Scientist: How does a binder cover a site where oily methionines and leucines lie among acidic side chains? The target is an archaeal luciferase domain-containing protein, possibly just one domain of it, and the design is a 64-residue minibinder.

Target sequence: MSLLDMIAGEMLLVPGVEMKDHGDEEIELHVGGKSFAHIHSPDRIELRLPRDLKEVMISQGTVSRSPEVHDREGWVILKLGPRPDLRHIMRILQQSYRFASATV

Starting binder: SREDLERRMRQLRREFRALLREIHRTRLAMREGGIDDAEVVENFRARFQSIYDEYMSLKRELNA

This is the structural model for those sequences.
């Protein structure tokens, strides 16, 4: 159990967020039937972002590019260091949530 | 003992996962796509925090 488990709990309090629990270490988050985040405890989140934001965050070194198929769909990899910033992580997850929610 | 700490930590992980499932059920029961009663939300947050704090305390003791 880690900070990422707390983050998953906070996201489930957000309207429309649903969870698929894949086992001890992985939680998948959905909104409107669309997956927007995979939380891999203790130190990794995969999340979808709009193309422009994804490219900015990759260039800043904030996130890593995903494999080709997932990259085209907007996925990035966020690895947590030893002192993760909860507010920063929640802001990124909110962007991913908004992106998924907007694609009707 | 180390065994006692590890057993309690496993129990806390199970309790945390059960709490996540309870949030899901509560949201369904409230008719809406989210939890919008501030008292209910604060109760869930307090319960998350309690489990997390105990788990991290045991983890520190285990690694001491």
């Amino acid at each position: 159990m880690s900070l990422l488990d707390m983050i998953a709990g906070e996201m489930l309090l957000v309207p429309g967020v649903e969870m698929k629990d894949h086992g001890d270490e992985e939680i998948e988050l959905h909104v409107g039937g669309k997956s927007f985040a995979h939380i891999h405890s203790p130190d990794r989140i995969e999340l979808r972002l709009p193309r422009d934001l994804k490219e900015v965050m990759i260039s800043q070194g904030t996130v890593s590019r995903s494999p080709e198929v997932h990259d085209r769909e907007g996925w990035v990899i966020l690895k947590l260091g030893p002192r993760p910033d909860l507010r920063h992580i929640m802001r990124i997850l909110q962007q991913s949530y908004r992106f998924a929610s907007a694609t009707v | 003992s180390r065994e006692d700490l590890e057993r309690r930590m496993r129990q806390l992980r199970r309790e945390f996962r059960a709490l996540l499932r309870e949030i899901h059920r509560t949201r369904l029961a409230m008719r809406e796509g989210g939890i919008d009663d501030a008292e209910v939300v604060e109760n869930f947050r307090a319960r998350f925090q309690s489990i997390y704090d105990e788990y991290m305390s045991l983890k520190r003791e285990l690694n001491a």

Colleague: It has to bury hydrophobic surface while leaving charges either paired or in water. This binder faces the site with helices 1 and 2. All structures here are model-generated, and the binding effects are predicted from them, not measured.

Scientist: The first trial combines F16Y, F44L and I51Y. Could that cost the binder some of its grip?

Colleague: Yes, the predicted grip loosens greatly. Originally, binder F16 in helix 1 rests against target M1, D5 and M6, while F44 and I51 in helix 2 meet target L13 and M1, respectively. The variant cannot be placed reliably, so no single mutation can be blamed.

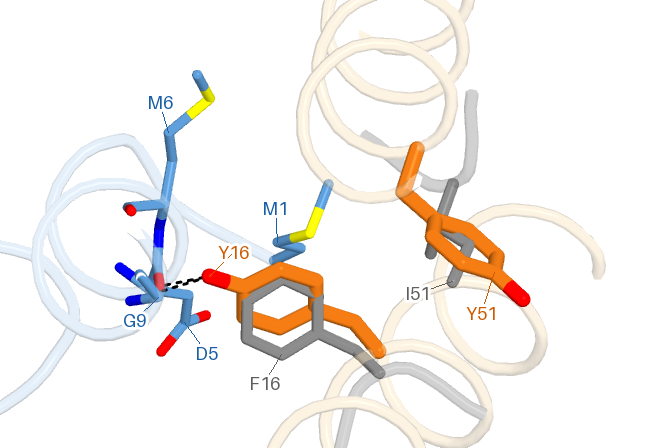
F16Y and I51Y near target M1, D5, M6 and G9, with old side chains gray, new ones orange and target residues blue. Throughout, dashed lines are the polar contacts of just the one model drawn; the text goes by what most predictions agree on, which may be fewer bonds.

Scientist: Would I51E bind more weakly than the starting design, or more strongly?

Colleague: More weakly, the predictions say. Isoleucine lies against target M1, and a charged glutamate probably suits that oily neighbor poorly, though the variant's arrangement is uncertain.

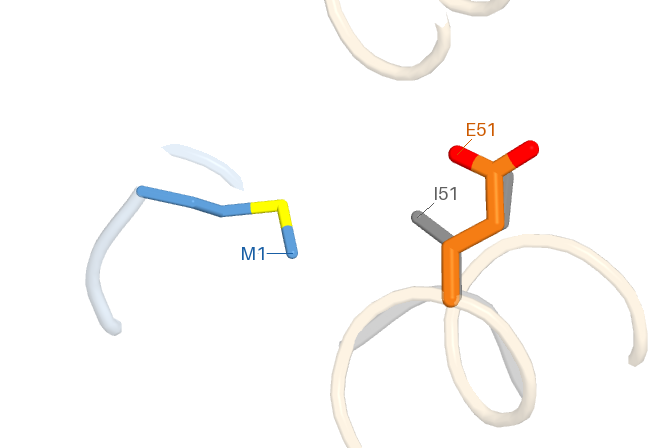
I51E beside target M1.

Scientist: Does R45N, in helix 2, strengthen or weaken the complex?

Colleague: It is predicted to weaken it greatly. Arginine forms a salt bridge with target E10 and leans on target L13. Asparagine is neutral and probably too short to substitute, although there is no dependable structure to show this.

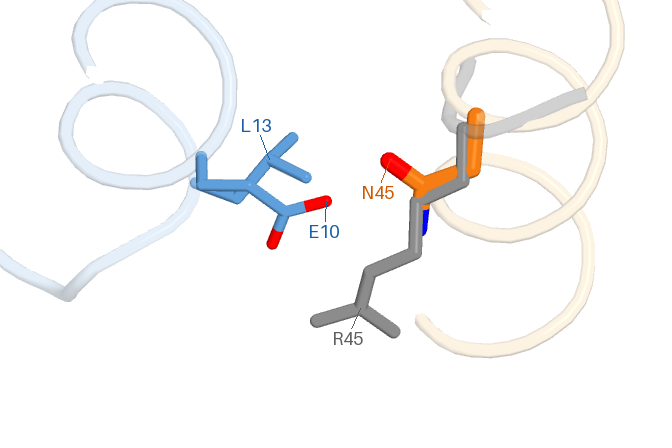
R45N, overlaid on the earlier design's pose, with target E10 and L13.

Scientist: Would R13K with I35K bind less well?

Colleague: No, it is expected to bind better, and becomes the current lead. Position 13 in helix 1 trades contact with target M1 for a salt bridge to target E25, while loop position 35 makes no lasting contact either way. Binder R31 also pairs with target E18. Better charge pairing may explain the gain, but neither mutation is isolated.

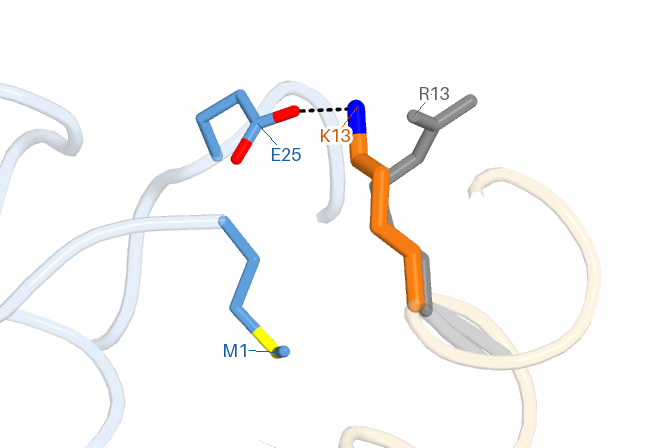
R13K with target M1 and E25.

Scientist: Could Y55G loosen that lead's hold?

Colleague: Yes, the modelled hold loosens sharply. This helix 2 tyrosine presses against target M1 and hydrogen bonds to its backbone. Glycine keeps neither interaction, and may also destabilize the helix.

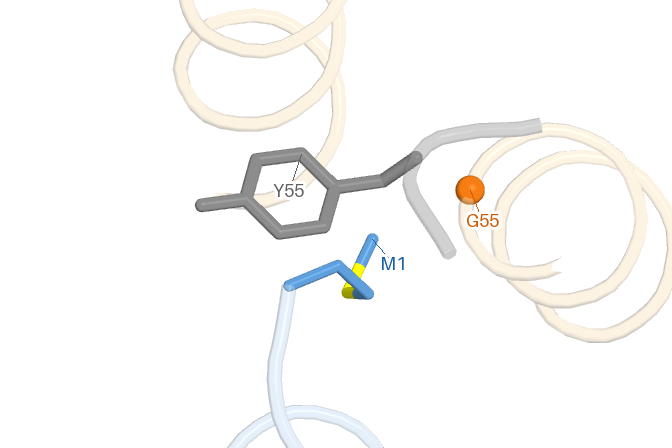
Y55G beside target M1.

Scientist: Would R17Q make binding weaker or stronger?

Colleague: Much weaker, by prediction. The helix 1 arginine pairs with target D21 and lies against target I27. Glutamine's missing charge is a plausible cause, but its placement is too uncertain to confirm that.

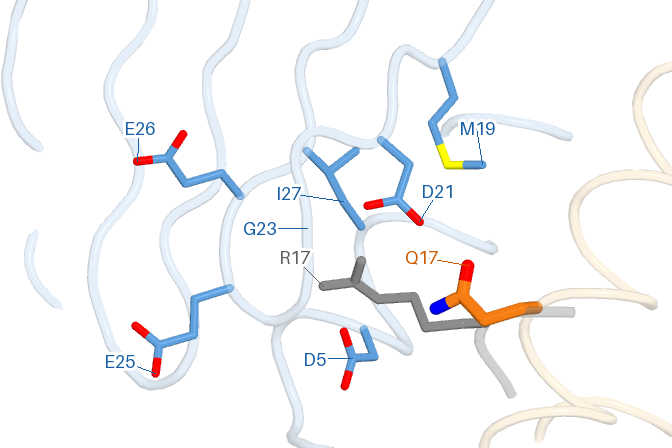
R17Q among target residues including D5, D21 and I27.

Scientist: Does F48M strengthen or weaken the complex?

Colleague: It strengthens the modelled complex greatly and is carried forward. Phenylalanine in helix 2 touches target M6, G9, E10 and L13; methionine keeps only G9 and L13. Meanwhile, binder H24 gains contact with target L12 and a hydrogen bond to target M19's backbone, and binder R17 bonds to target E26's backbone. A slimmer, flexible side chain may let helix 1 settle more snugly.

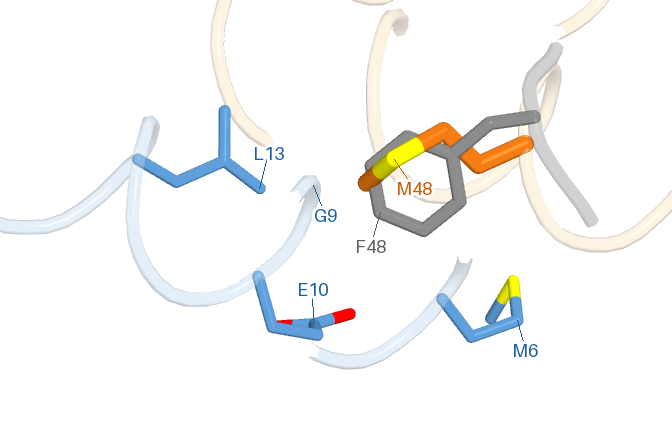
F48M with target M6, G9, E10 and L13.

Scientist: Would R27V bind less well than the current lead?

Colleague: No, about as well in the predictions, so the lead stands. This helix 1 arginine hydrogen bonds to target L13's backbone, whereas valine only grazes target L12 and L13. Binder R31 gives up target E18 but meets target P15, so losses and gains may balance.

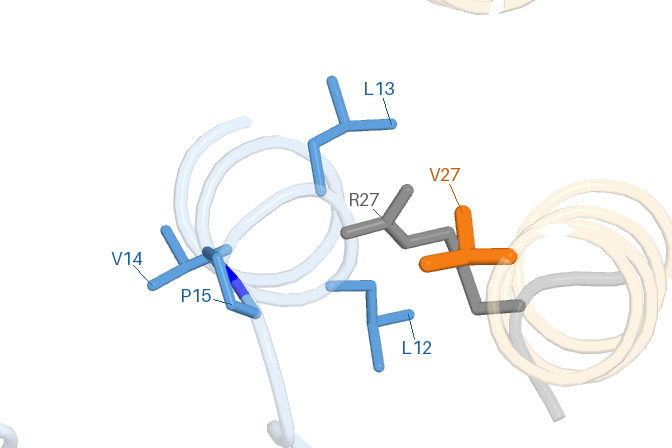
R27V with target L12, L13, V14 and P15.

Scientist: Could I23V with Y52N cost some grip?

Colleague: Yes, the computed grip loosens. Valine in helix 1 preserves contact with target L12. In helix 2, asparagine keeps target M6 but loses target L3, and it hydrogen bonds to target M1's backbone as binder Y55 stops doing so. The lost aromatic surface may matter, though valine could contribute.

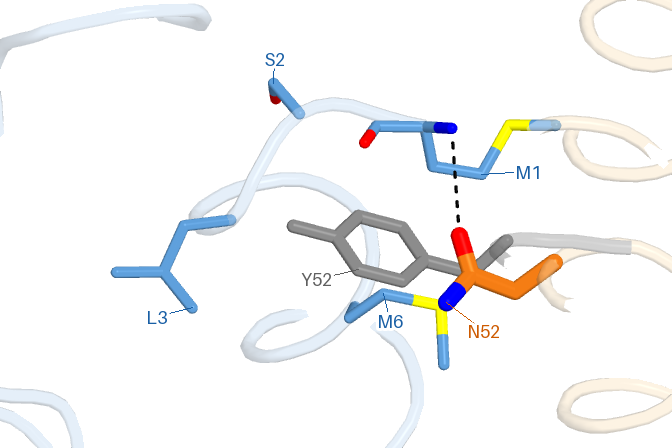
Y52N with target M1, S2, L3 and M6.

Scientist: Would R17A, H24Y and F44Y together bind more weakly or more strongly?

Colleague: More weakly, as modelled. Alanine loses arginine's salt bridge to target D21 and its backbone hydrogen bonds. Binder Y24 keeps target E18 but lacks histidine's hold on target L12 and M19. Binder Y44 still meets target L13, so the helix 1 losses look the likelier cause.

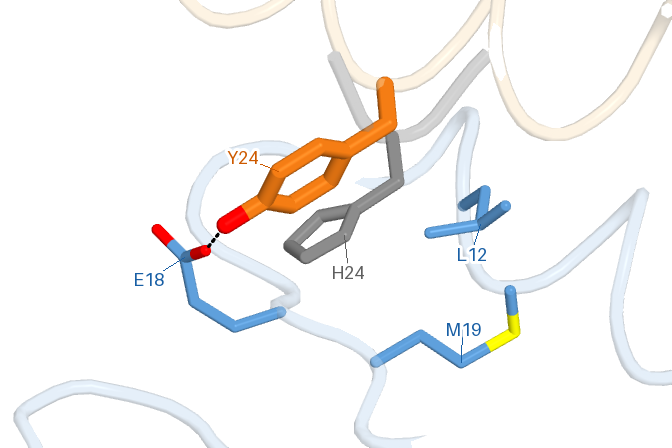
H24Y with target L12, E18 and M19.

Scientist: Does K13Y strengthen or weaken the complex?

Colleague: Neither, by prediction, and it is not kept. Tyrosine touches target M1, as lysine does in the current lead, but gives up the salt bridge to target E25. That pairing therefore seems dispensable.

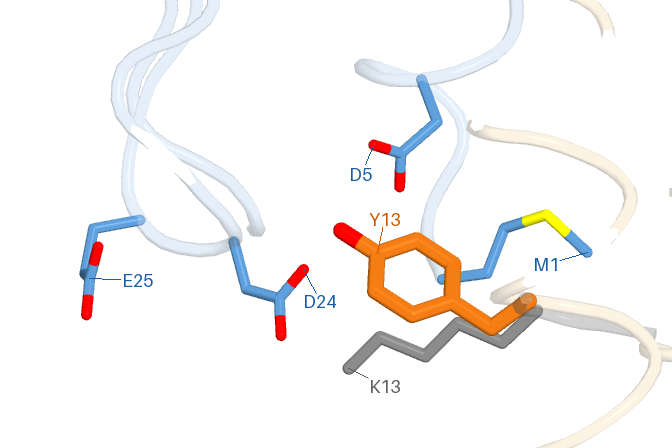
K13Y with target M1, D5, D24 and E25.

Scientist: Would K13H with Y55W bind less well?

Colleague: No, predicted binding is similar, and the lead is unchanged. Histidine exchanges the bridge to target E25 for a hydrogen bond to target D5. Tryptophan loses tyrosine's backbone hydrogen bond but still covers target M1. Set beside Y55G, this suggests that bulk matters more there than the bond.

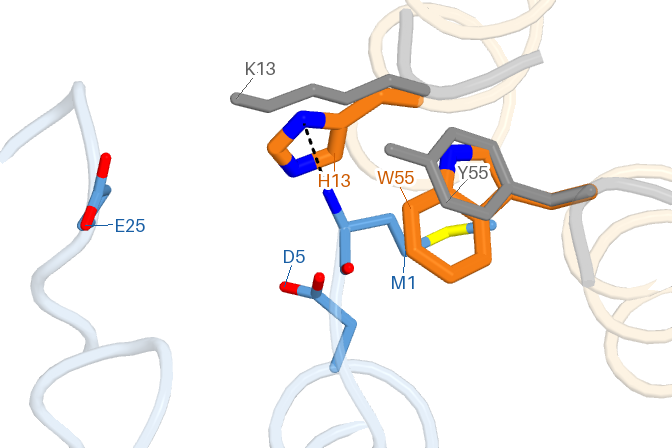
K13H and Y55W with target M1, D5 and E25.

Scientist: Could V41A with F44I loosen the binder's hold?

Colleague: No, the expected hold stays about the same, and neither is kept. Both helix 2 positions face target L13. Alanine scarcely reaches it, but isoleucine maintains the contact, so a ring seems unnecessary at binder position 44.

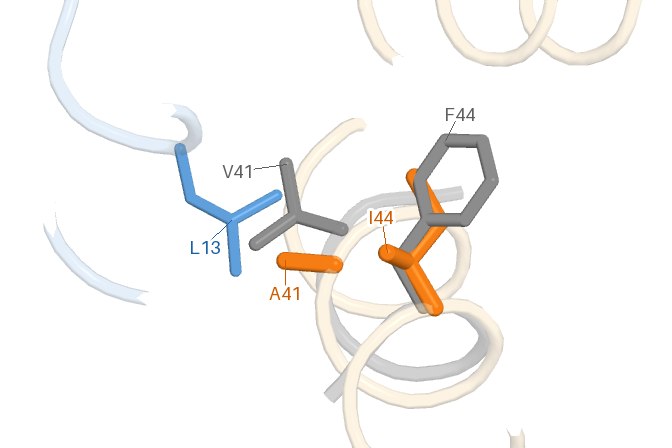
V41A and F44I beside target L13.

Scientist: Would V41R with Y52T be a weaker or stronger binder?

Colleague: Far weaker, the predictions indicate. Arginine still contacts target L13, while threonine touches target M1 and M6 but misses L3. Both variants with a small polar residue at binder position 52 lose target L3 and fare worse, which implicates the tyrosine without isolating it.

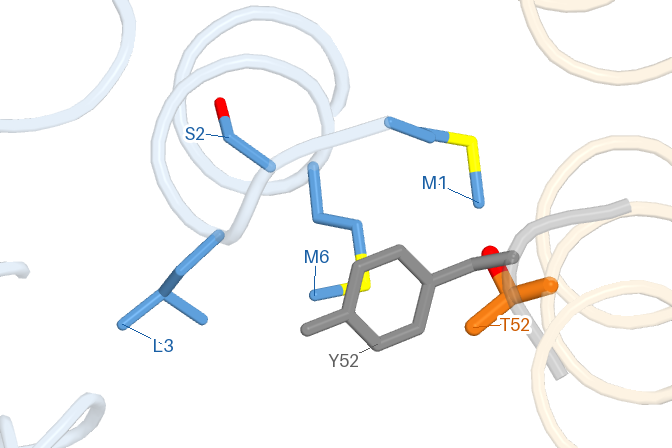
Y52T with target M1, S2, L3 and M6.

Scientist: Do R27V, R31F and K35I strengthen or weaken the complex?

Colleague: They strengthen the predicted complex, and all enter the current lead. Valine replaces a backbone hydrogen bond with packing against target L13. Phenylalanine, further along helix 1, trades the salt bridge to target E18 for contact with target P15 and G16, and binder L28 also reaches that glycine. Binder position 35 stays clear of the target. Proline and glycine offer a ring a shallow surface to lie on, and R27V alone changes little, so R31F is a plausible but unproven driver.

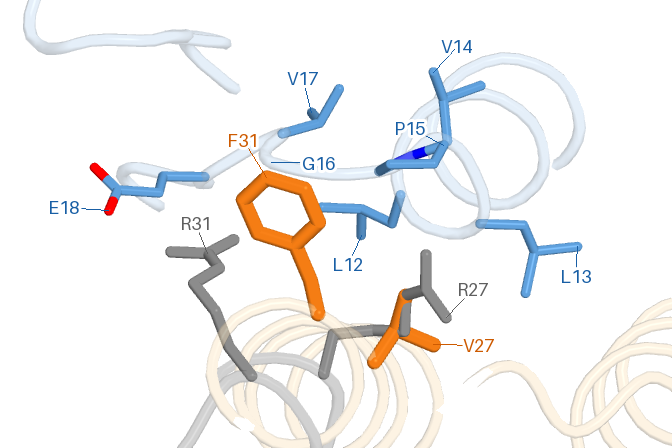
R27V and R31F with target L12 through E18.

Scientist: Would L28V with F31I bind less well than this lead?

Colleague: Yes, less well, as computed. Valine loses leucine's contacts with target G16 and E18, while isoleucine keeps target P15 but not G16. These smaller, beta-branched residues probably cover the target's loop less fully, and they generally suit helices less than leucine does.

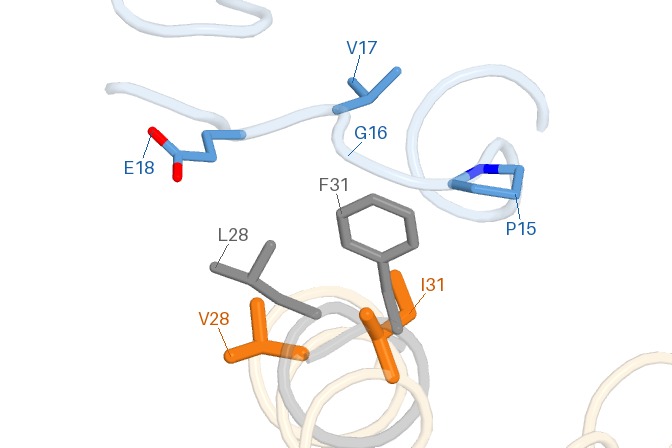
L28V and F31I with target P15, G16, V17 and E18.

Scientist: Could F16N with R45K cost some grip?

Colleague: Yes, the predicted grip loosens greatly. Asparagine retains target M1 but loses D5 and M6. Lysine stays against target L13 but, despite its charge, does not pair with target E10. Together with R45N, that hints that arginine's reach matters, although either mutation could be responsible here.

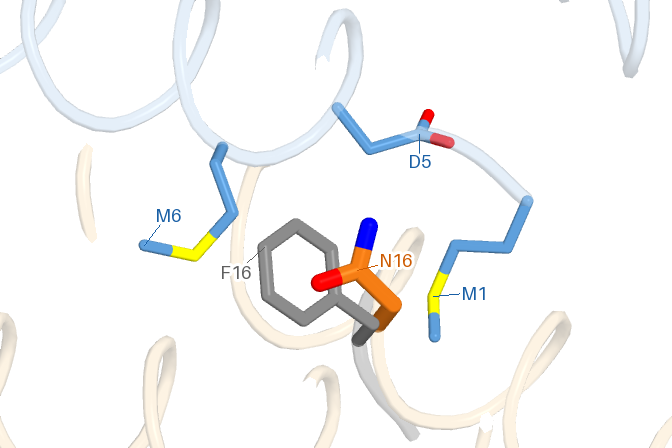
F16N with target M1, D5 and M6.

Scientist: Would K13M, M48R and Q49I bind more weakly or more strongly?

Colleague: Much more weakly, by prediction. Binder M13 swaps the bridge to target E25 for contact with target M1, and position 49 only brushes target M6 either way. Binder R48 keeps methionine's present contacts, target M6 and G9, adding a hydrogen bond to that glycine's backbone and a salt bridge to target E10. The contacts alone don't explain the drop; burying a bulky charge may cost more than those bonds repay.

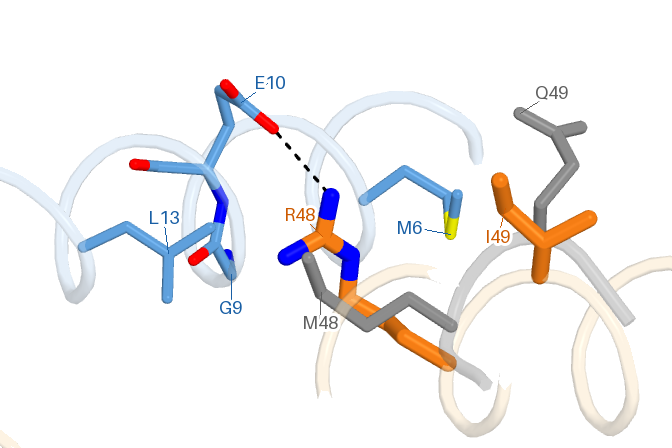
M48R and Q49I with target M6, G9, E10 and L13.

Scientist: Do F16L, I23M and L28Q strengthen or weaken the complex?

Colleague: They weaken the modelled complex greatly. Along helix 1, leucine loses phenylalanine's contact with target M6, position 23 shifts from target L12 to G9 and L13, and glutamine merely skims the loop around target G16. Binder H24 also loses target M19. Packing seems disturbed along the helix, with no single cause identifiable.

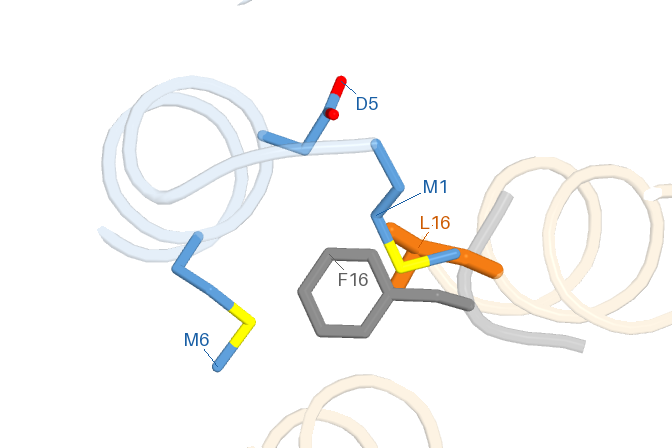
F16L with target M1, D5 and M6.

Scientist: Which design ranks best overall?

Colleague: The one carrying R13K, R27V, R31F and F48M, with position 35 back to isoleucine. It is predicted to bind far better than the start, with a confidently modelled interface.

Final binder: SREDLERRMRQLKREFRALLREIHRTVLAMFEGGIDDAEVVENFRARMQSIYDEYMSLKRELNA

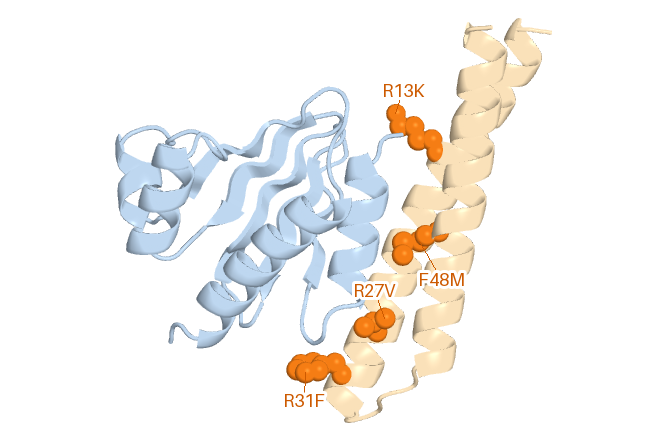
The whole final complex, with the target pale blue, the binder pale orange and side chains that differ from the start as orange spheres.

Scientist: So what does this target want from a binder?

Colleague: The predictions favor broad hydrophobic coverage supported by specific charge pairs. Single mutations make the clearest case for arginines at binder positions 17 and 45, facing target D21 and E10, and for flexible methionine at 48, over target G9. They also support tyrosine at 55 against target M1, where tryptophan seems acceptable too.

Combined trials suggest keeping aromatic rings at binder positions 16 and 52 against the target's first helix, histidine at 24 by target M19, and leucine at 28 with phenylalanine at 31 over the target's proline and glycine loop. Binder positions 13, 27, 41 and 44 tolerate some change.

The predictions disfavor shrinking the main anchors, placing glutamate at binder position 51 and, less certainly, putting arginine at 48. Here, how a side chain fits appears to matter more than how many interactions it makes.